The target was a copper chaperone from Bacteroidota, or possibly one domain of it: MKTYRFKTNIHCSNCVRSVSAFLNDSKIQHWEVDTHHPDKILTVNTEVLSADEVKALVEEAGFDAQALQND

The starting binder was a 123-residue nanobody (VHH): QVQLQESGGGLVQAGSSLRLACAATGSTFNIVSMGWYRQAPGKQRGMVAIILDTGLTVYADSVKGRFTISRDNAKNTVYLQMNSLKPEDTATYYCHARQRDYSRGPRGYTHYWGQGTQVTVSS

Modelled complex:
């Protein structure tokens, strides 16, 4: 299980709904956005996707994502 | 400039299959995604299927298992194979492409839409 975290601009409930169309996928086990955090942190748990692939999904949904390097 | 031309729509009976094609022409380098959206009367346009330049595909829940998007990189053409069609799939289907446009800054994109092709599924 891989866990990725991104700084994003996903800031509102409609934004979360829009991105959910792209992140609600069998290849993603869990995702959540902390819209109350200043950085709008997206957390994604996946067995098979890379960080770049998750970033591409967020960008396709119309938002920005910058991977947080903690590892 | 990119031009998108859809083909393959039509009137079919429920349970039938159709294959849509969308050819991109013009200045087609740096296209980062192509896909299909649809709009039924009185509804908002919604995503159906998208294929990224990485090969990753995304589907709306209502079409998973029935529709398949694919891409012919040599021809800049994407296809939507639509199986087990239902009357609720009736809509105008629009091809969409997203292209990286560095003239608009490092995060710039230009979006292109086809003219739409009608798919009608009768009972």
């Amino acid at each position: 299980m891989k866990t990725y975290r991104f700084k994003t601009n996903i800031h509102c409930s409609n934004c979360v709904r829009s991105v959910s169309a792209f992140l609600n996928d069998s290849k993603i086990q869990h995702w959540e956005v902390d819209t109350h955090h200043p950085d709008k942190i997206l957390t994604v748990n996946t067995e098979v996707l890379s960080a770049d692939e998750v970033k591409a999904l967020v960008e396709e949904a119309g938002f920005d994502a910058q991977a947080l390097q903690n590892d | 400039q990119v031009q998108l031309q859809e083909s393959g729509g039509g009137l079919v009976q429920a349970g039938s299959s159709l294959r849509l094609a969308c050819a991109a022409t013009g200045s087609t380098f740096n296209i980062v995604s192509m896909g299909w959206y649809r709009q039924a009367p009185g509804k908002q346009r919604g995503m159906v299927a998208i294929i990224l330049d990485t090969g990753l595909t995304v589907y709306a829940d209502s079409v998973k298992g029935r529709f398949t998007i694919s891409r012919d990189n040599a021809k800049n053409t994407v296809y939507l194979q639509m199986n087990s069609l239902k009357p609720e799939d009736t809509a105008t289907y629009y091809c969409h492409a997203r292209q990286r446009d560095y003239s608009r800054g490092p995060r710039g994109y230009t979006h292109y839409w086809g003219q739409g092709t009608q798919v009608t599924v009768s009972s």

The target site comprised the helical residues Ala21, Phe22, Asp52, Glu53, Lys55, Ala56, Leu57, Glu59 and Glu60, and the loop residues Asp25, Lys27 and Leu49. It thus combined hydrophobic side chains with mostly acidic ones. Numbering is sequential along each chain and follows no antibody scheme, and all mutations are in the binder. Structures and outcomes alike came from computation, not measurement. Each design was built on and compared with the best so far, called the baseline. The starting nanobody had no reliably predicted binding mode.

## Design 1

L56I+Y109E was predicted to be favorable for binding and became the baseline. A defined complex emerged, with Ile56 in CDR2 resting against target Glu53, while Glu109 in CDR3 made no consistent contact. The β-branched isoleucine may have fitted this surface better, but the effects of the two mutations were not separated.

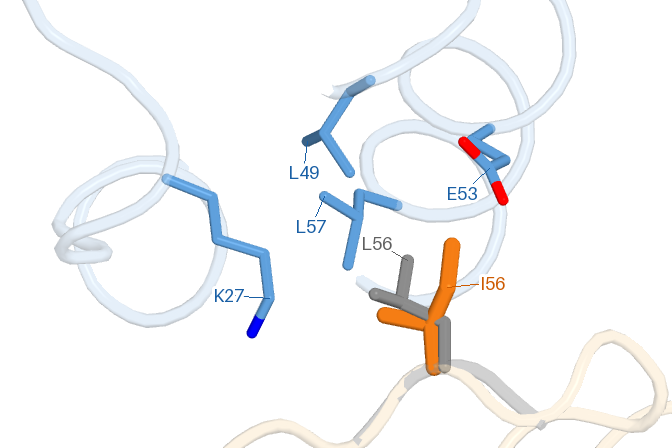
L56I is shown with target Lys27, Leu49, Glu53 and Leu57, with the old side chain gray, the new one orange and target residues blue. These views use one predicted model apiece and draw its polar contacts as dashes; the text follows the consensus of the predictions, so the two can differ.

## Design 2

Here R100N+R107N sharply lowered predicted binding. In CDR3, Arg100 had formed a salt bridge with target Glu59, and Arg107 with target Asp64. The mutant could not be placed reliably, perhaps because short, neutral asparagines cannot replace those ion pairs.

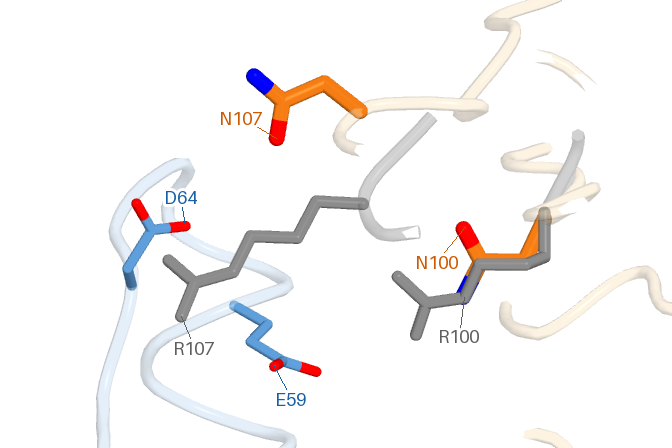
R100N+R107N is shown with target Glu59 and Asp64.

## Design 3

The computed effect of S33T+I56K was strongly unfavorable for binding. Ser33 in CDR1 had hydrogen-bonded to target Glu60, and Ile56 had lain against target Glu53. No dependable complex remained, so adding positive charge near an acidic residue was not enough in this pair.

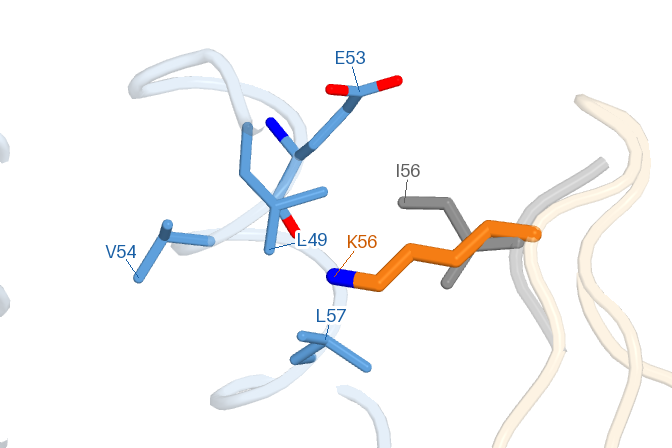
I56K is shown with target Leu49, Glu53, Val54 and Leu57.

## Design 4

L52V+I56A, within CDR2, strongly disfavored modelled binding. Leu52 had packed against target Ala56, and binder Ile56 against target Glu53. Shortening both side chains probably removed close packing, and the binding mode became uncertain.

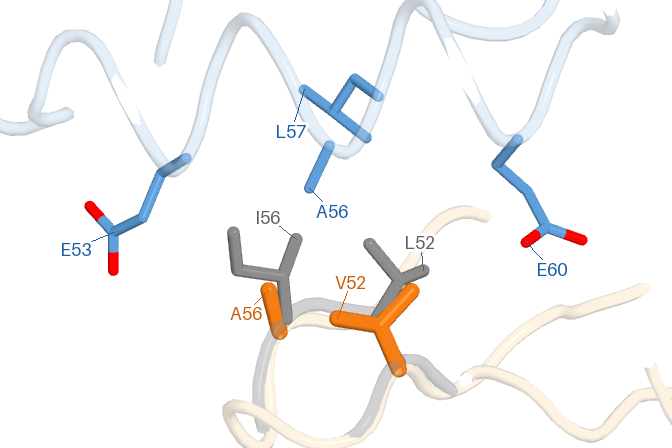
L52V+I56A is shown with target Glu53, Ala56, Leu57 and Glu60.

## Design 5

Relative to the baseline, H111D was predicted to greatly disfavor complex formation. His111 in CDR3 had no persistent target contact, so direct contacts did not explain the loss of a defined complex. Longer-range repulsion between aspartate and the acidic site was one possibility.

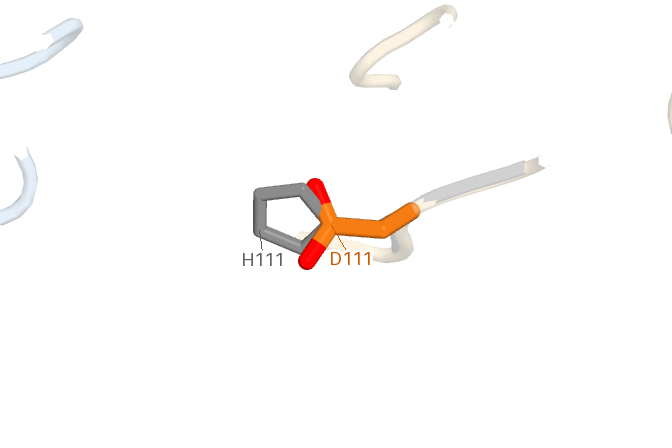
H111D is shown with no target residue near enough to be drawn.

## Design 6

I56Y+H96N lost by a wide margin in predicted binding. Ile56 had contacted target Glu53, while His96 in CDR3 had only grazed target Glu60. The mutant had no settled placement, which could reflect crowding by tyrosine, the shorter reach of asparagine, or both.

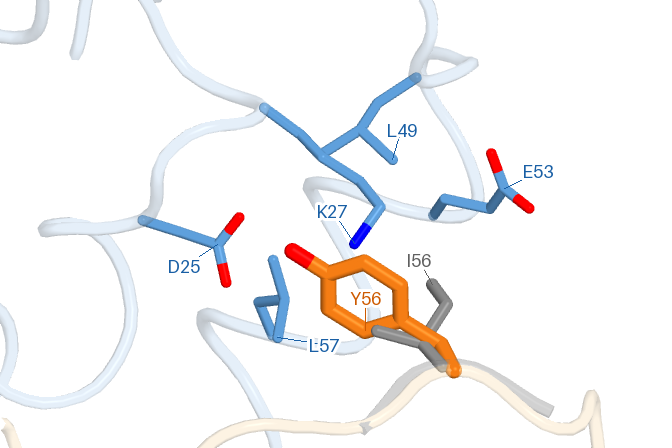
I56Y is shown with target Asp25, Lys27, Leu49, Glu53 and Leu57.

## Design 7

S33K+I56A was predicted to be highly unfavorable for binding. The Ser33 hydrogen bond to target Glu60 and the Ile56 packing against target Glu53 gave way to an undefined interface. Lysine may have been too long for the serine's space, and alanine too small to maintain packing.

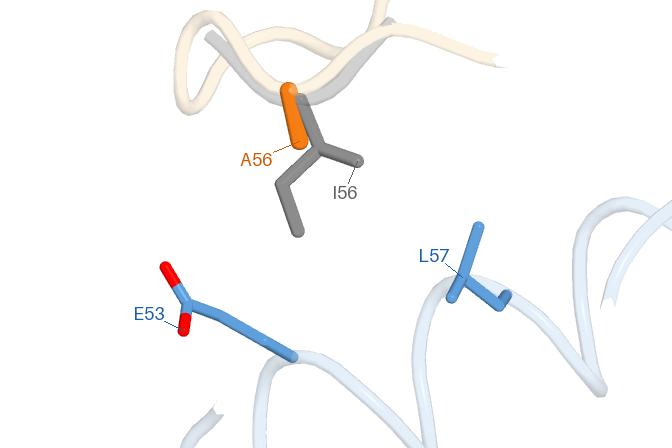
I56A is shown with target Glu53 and Leu57.

## Design 8

Here R107E raised predicted binding and was carried forward. Arg107 had paired with target Asp64, whereas Glu107 formed a salt bridge with target Lys55, despite lying near the like-charged target Glu59. Framework Met47 also gained packing against target Phe22, and Leu52 against target Glu53 and Leu57. The benefit may therefore have come partly from a reseating of the nanobody.

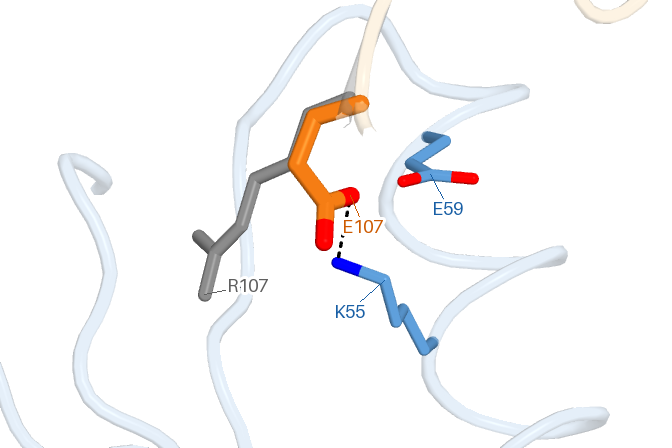
R107E is shown with target Lys55 and Glu59.

## Design 9

The modelled effect of L52I was strongly unfavorable for binding. Leu52 had nestled against target Glu53, Ala56 and Leu57, but isoleucine gave no reliable complex. Because the two are hydrophobic isomers, the loss suggested that side-chain shape mattered here.

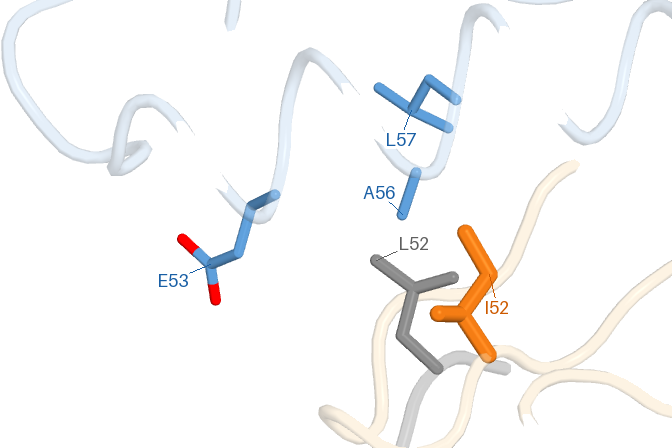
L52I is shown with target Glu53, Ala56 and Leu57.

## Design 10

I56L+T57I, within CDR2, disfavored predicted binding, though less severely than the earlier losses. Ile56 had packed against target Lys27, Leu49 and Glu53, and the Thr57 backbone had hydrogen-bonded to target Lys27. Placement became uncertain. Isoleucine retains the backbone groups of threonine, so altered packing or loop conformation seemed the likelier cause.

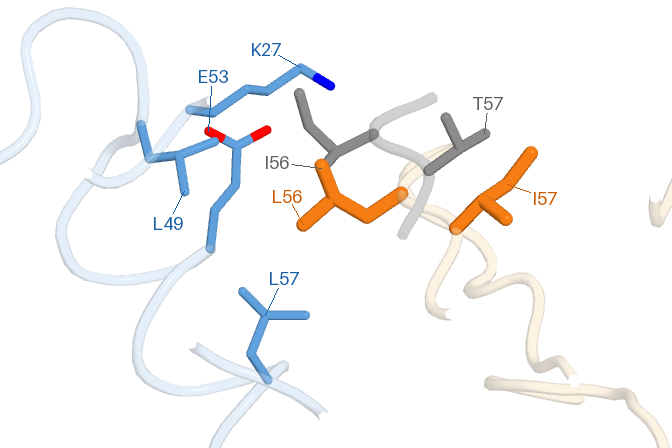
I56L+T57I is shown with target Lys27, Leu49, Glu53 and Leu57.

## Design 11

Relative to the baseline, S33Y+L52H appeared in the model to greatly disfavor complex formation. Ser33 had bonded to target Glu60, and Leu52 had covered target Glu53, Ala56 and Leu57. No clear binding mode survived, plausibly because a bulky ring replaced a small residue and a polar ring replaced a hydrophobic one.

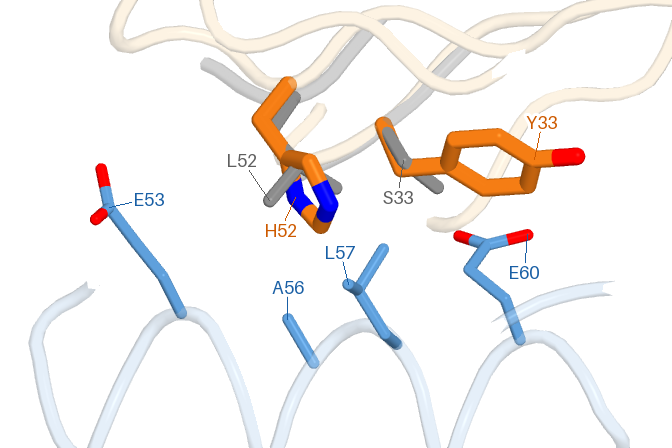
S33Y+L52H is shown with target Glu53, Ala56, Leu57 and Glu60.

## Design 12

S33R+I56L lost heavily in predicted binding. The baseline had linked Ser33 to target Glu60, and Ile56 to target Lys27, Leu49 and Glu53, whereas the mutant could not be positioned reliably. Arginine can pair with glutamate but may have lacked room, and the leucine may also have contributed.

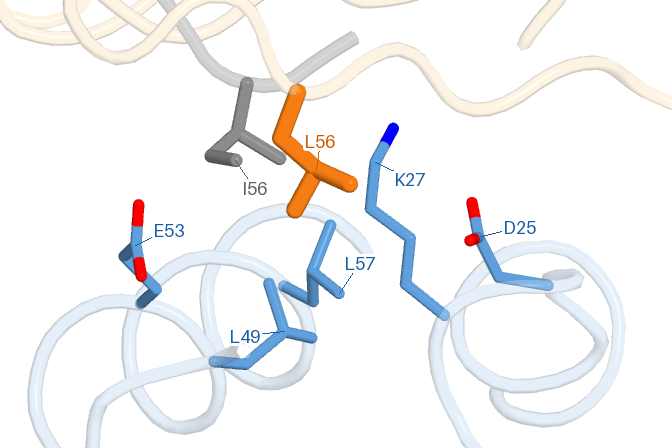
I56L is shown with target Asp25, Lys27, Leu49, Glu53 and Leu57.

## Design 13

I50V+R98Y was predicted to be highly favorable for binding and entered the baseline. Val50 in CDR2 kept the isoleucine's packing against target Phe22 and Glu60. In CDR3, Arg98 had formed salt bridges with target Glu59 and Glu60 and a hydrogen bond to the backbone of target Ala56. Tyr98 instead lay against target Glu59 and hydrogen-bonded to it.

Elsewhere, Arg100 gained a salt bridge with target Asp52, while Glu107 lost both its pairing with target Lys55 and its proximity to target Glu59. CDR3 may have found a better arrangement, although neither mutation could be credited alone.

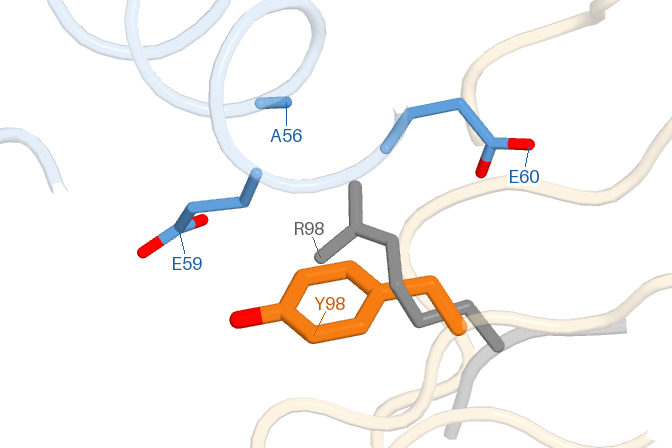
R98Y is shown with target Ala56, Glu59 and Glu60.

## Design 14

Here Y98H sharply lowered computed binding. His98 still touched target Glu59 but lacked the tyrosine's hydrogen bond. Binder Glu109 came against target Glu59, and Ile56 lost contact with target Glu53. The reach of the tyrosine hydroxyl therefore seemed important.

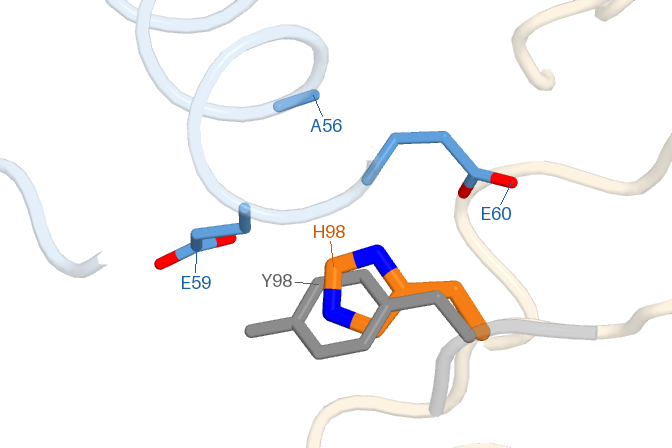
Y98H is shown with target Ala56, Glu59 and Glu60.

## Design 15

The predicted effect of L52F was strongly unfavorable for binding. Leucine's fit against target Glu53, Ala56 and Leu57 gave way to an unresolved interface. The ring was probably too large, which agreed with the shape requirement suggested by L52I.

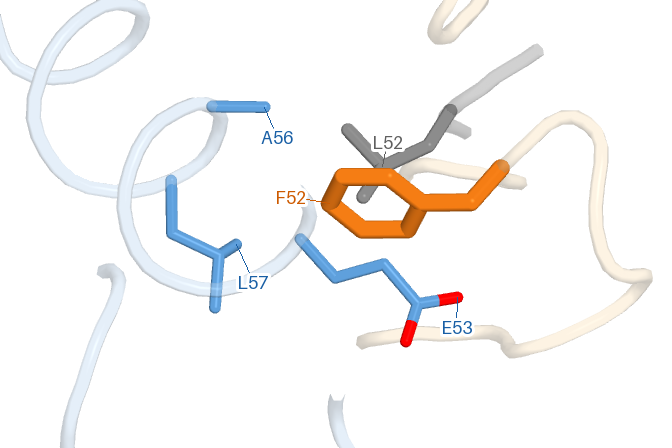
L52F is shown with target Glu53, Ala56 and Leu57.

## Design 16

V58G, within CDR2, strongly disfavored modelled binding. Val58 had packed against target Phe22, Asp25 and Leu57, and the mutant had no dependable placement. Glycine removed that nonpolar surface and may also have loosened the backbone.

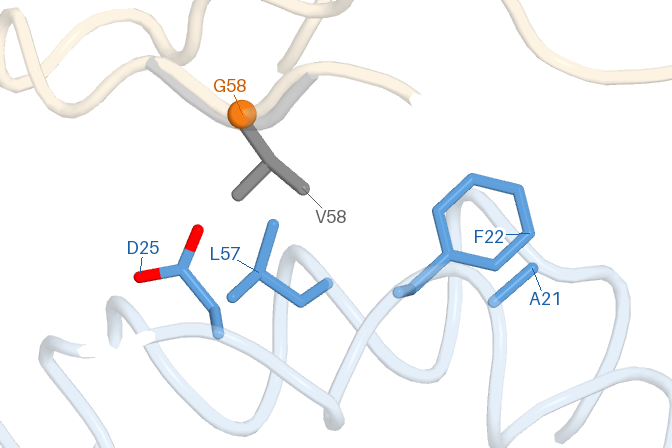
V58G is shown with target Ala21, Phe22, Asp25 and Leu57.

## Design 17

Relative to the baseline, H96Y+R100Y was predicted to greatly disfavor complex formation. His96 had by then formed a hydrogen bond to target Glu60, and Arg100 had bridged target Asp52 and Glu59. No defined complex remained, possibly because of lost charge at position 100 or added bulk at position 96.

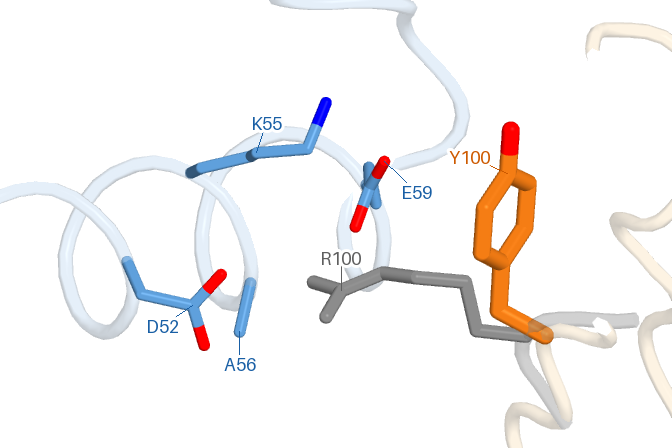
R100Y is shown with target Asp52, Lys55, Ala56 and Glu59.

## Design 18

S33R lost by a large margin in computed binding. Ser33 had hydrogen-bonded to target Glu60, and arginine alone sufficed to leave the binding mode undefined. Together with the paired threonine, lysine and tyrosine mutations, this suggested a tight space suited to serine.

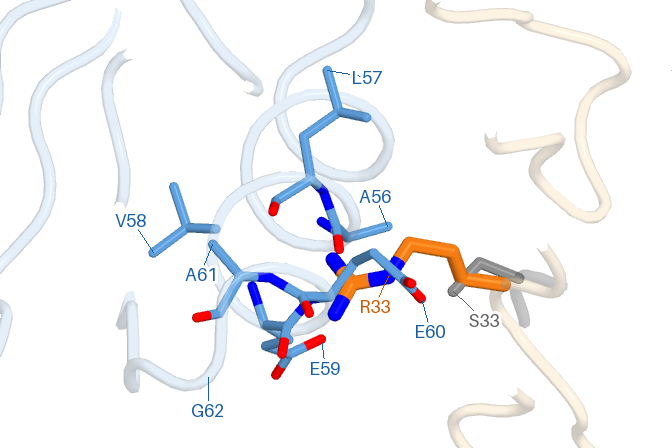
S33R is shown with target Ala56 through Gly62, including Glu60.

## Design 19

V50I+H111D was predicted to be highly unfavorable for binding. Val50 had contacted target Phe22 and Glu60, while His111 in this baseline had rested on target Glu60 and hydrogen-bonded to the backbone of target Glu59. The mutant could not be placed reliably. Aspartate was the likelier cause, since H111D had been damaging alone and earlier baselines had accommodated Ile50.

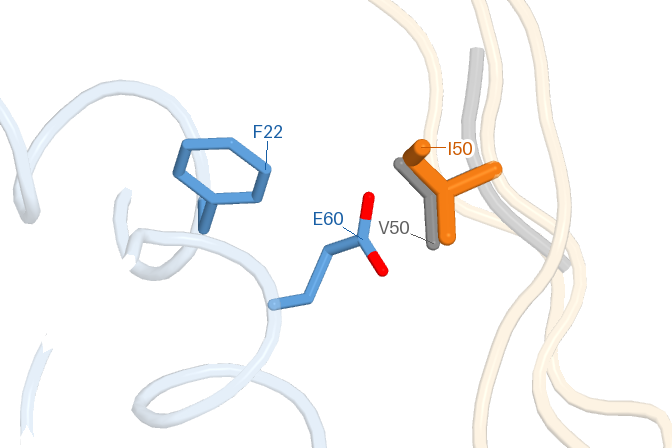
V50I is shown with target Phe22 and Glu60.

## Interface preferences

The best design overall was design 13, which carried I50V+L56I+R98Y+R107E+Y109E. Its modelled interface was confident, and its predicted binding was far better than that of the start.

Its sequence was: QVQLQESGGGLVQAGSSLRLACAATGSTFNIVSMGWYRQAPGKQRGMVAVILDTGITVYADSVKGRFTISRDNAKNTVYLQMNSLKPEDTATYYCHAYQRDYSRGPEGETHYWGQGTQVTVSS

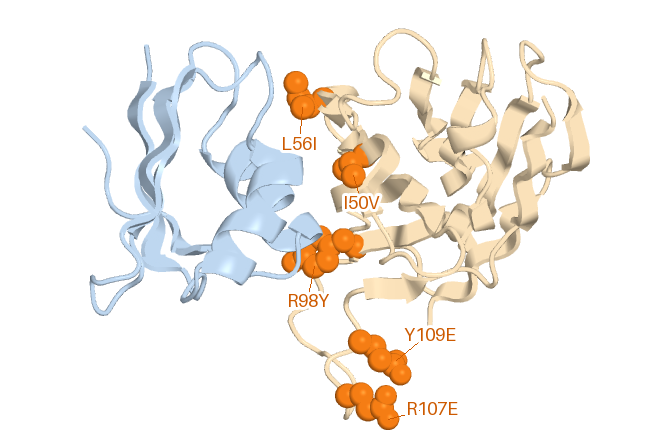
The final complex is shown with the target pale blue, the binder pale orange and side chains that differ from the start as orange spheres.

The predictions favored closely fitted aliphatic side chains in CDR2. Leu52 sat on target Glu53, Ala56 and Leu57, and Ile56 on target Lys27, Leu49 and Glu53. Val50 and Val58 joined framework Tyr37 and Met47 around target Phe22. Hydrogen bonds from Thr54 to target Glu53 and from the Thr57 backbone to target Lys27 accompanied this packing.

For the acidic residues, the predictions favored well-placed polar partners: Ser33, Tyr37 and His96 for target Glu60, Tyr98 and His111 for the side chain and backbone of target Glu59, and a positive Arg100 for target Asp52 and Glu59. Glu107 and Glu109 were retained without steady contacts in the final complex.

The predictions disfavored reshaping binder Leu52, enlarging Ser33, removing the Val58 side chain, shortening Tyr98 to histidine or placing aspartate at position 111. Replacements of Ile56, His96 and Arg100 also fared poorly, though only paired mutations were tested. Despite the acidity of the site, shape and hydrogen-bond geometry appeared to matter more than added positive charge.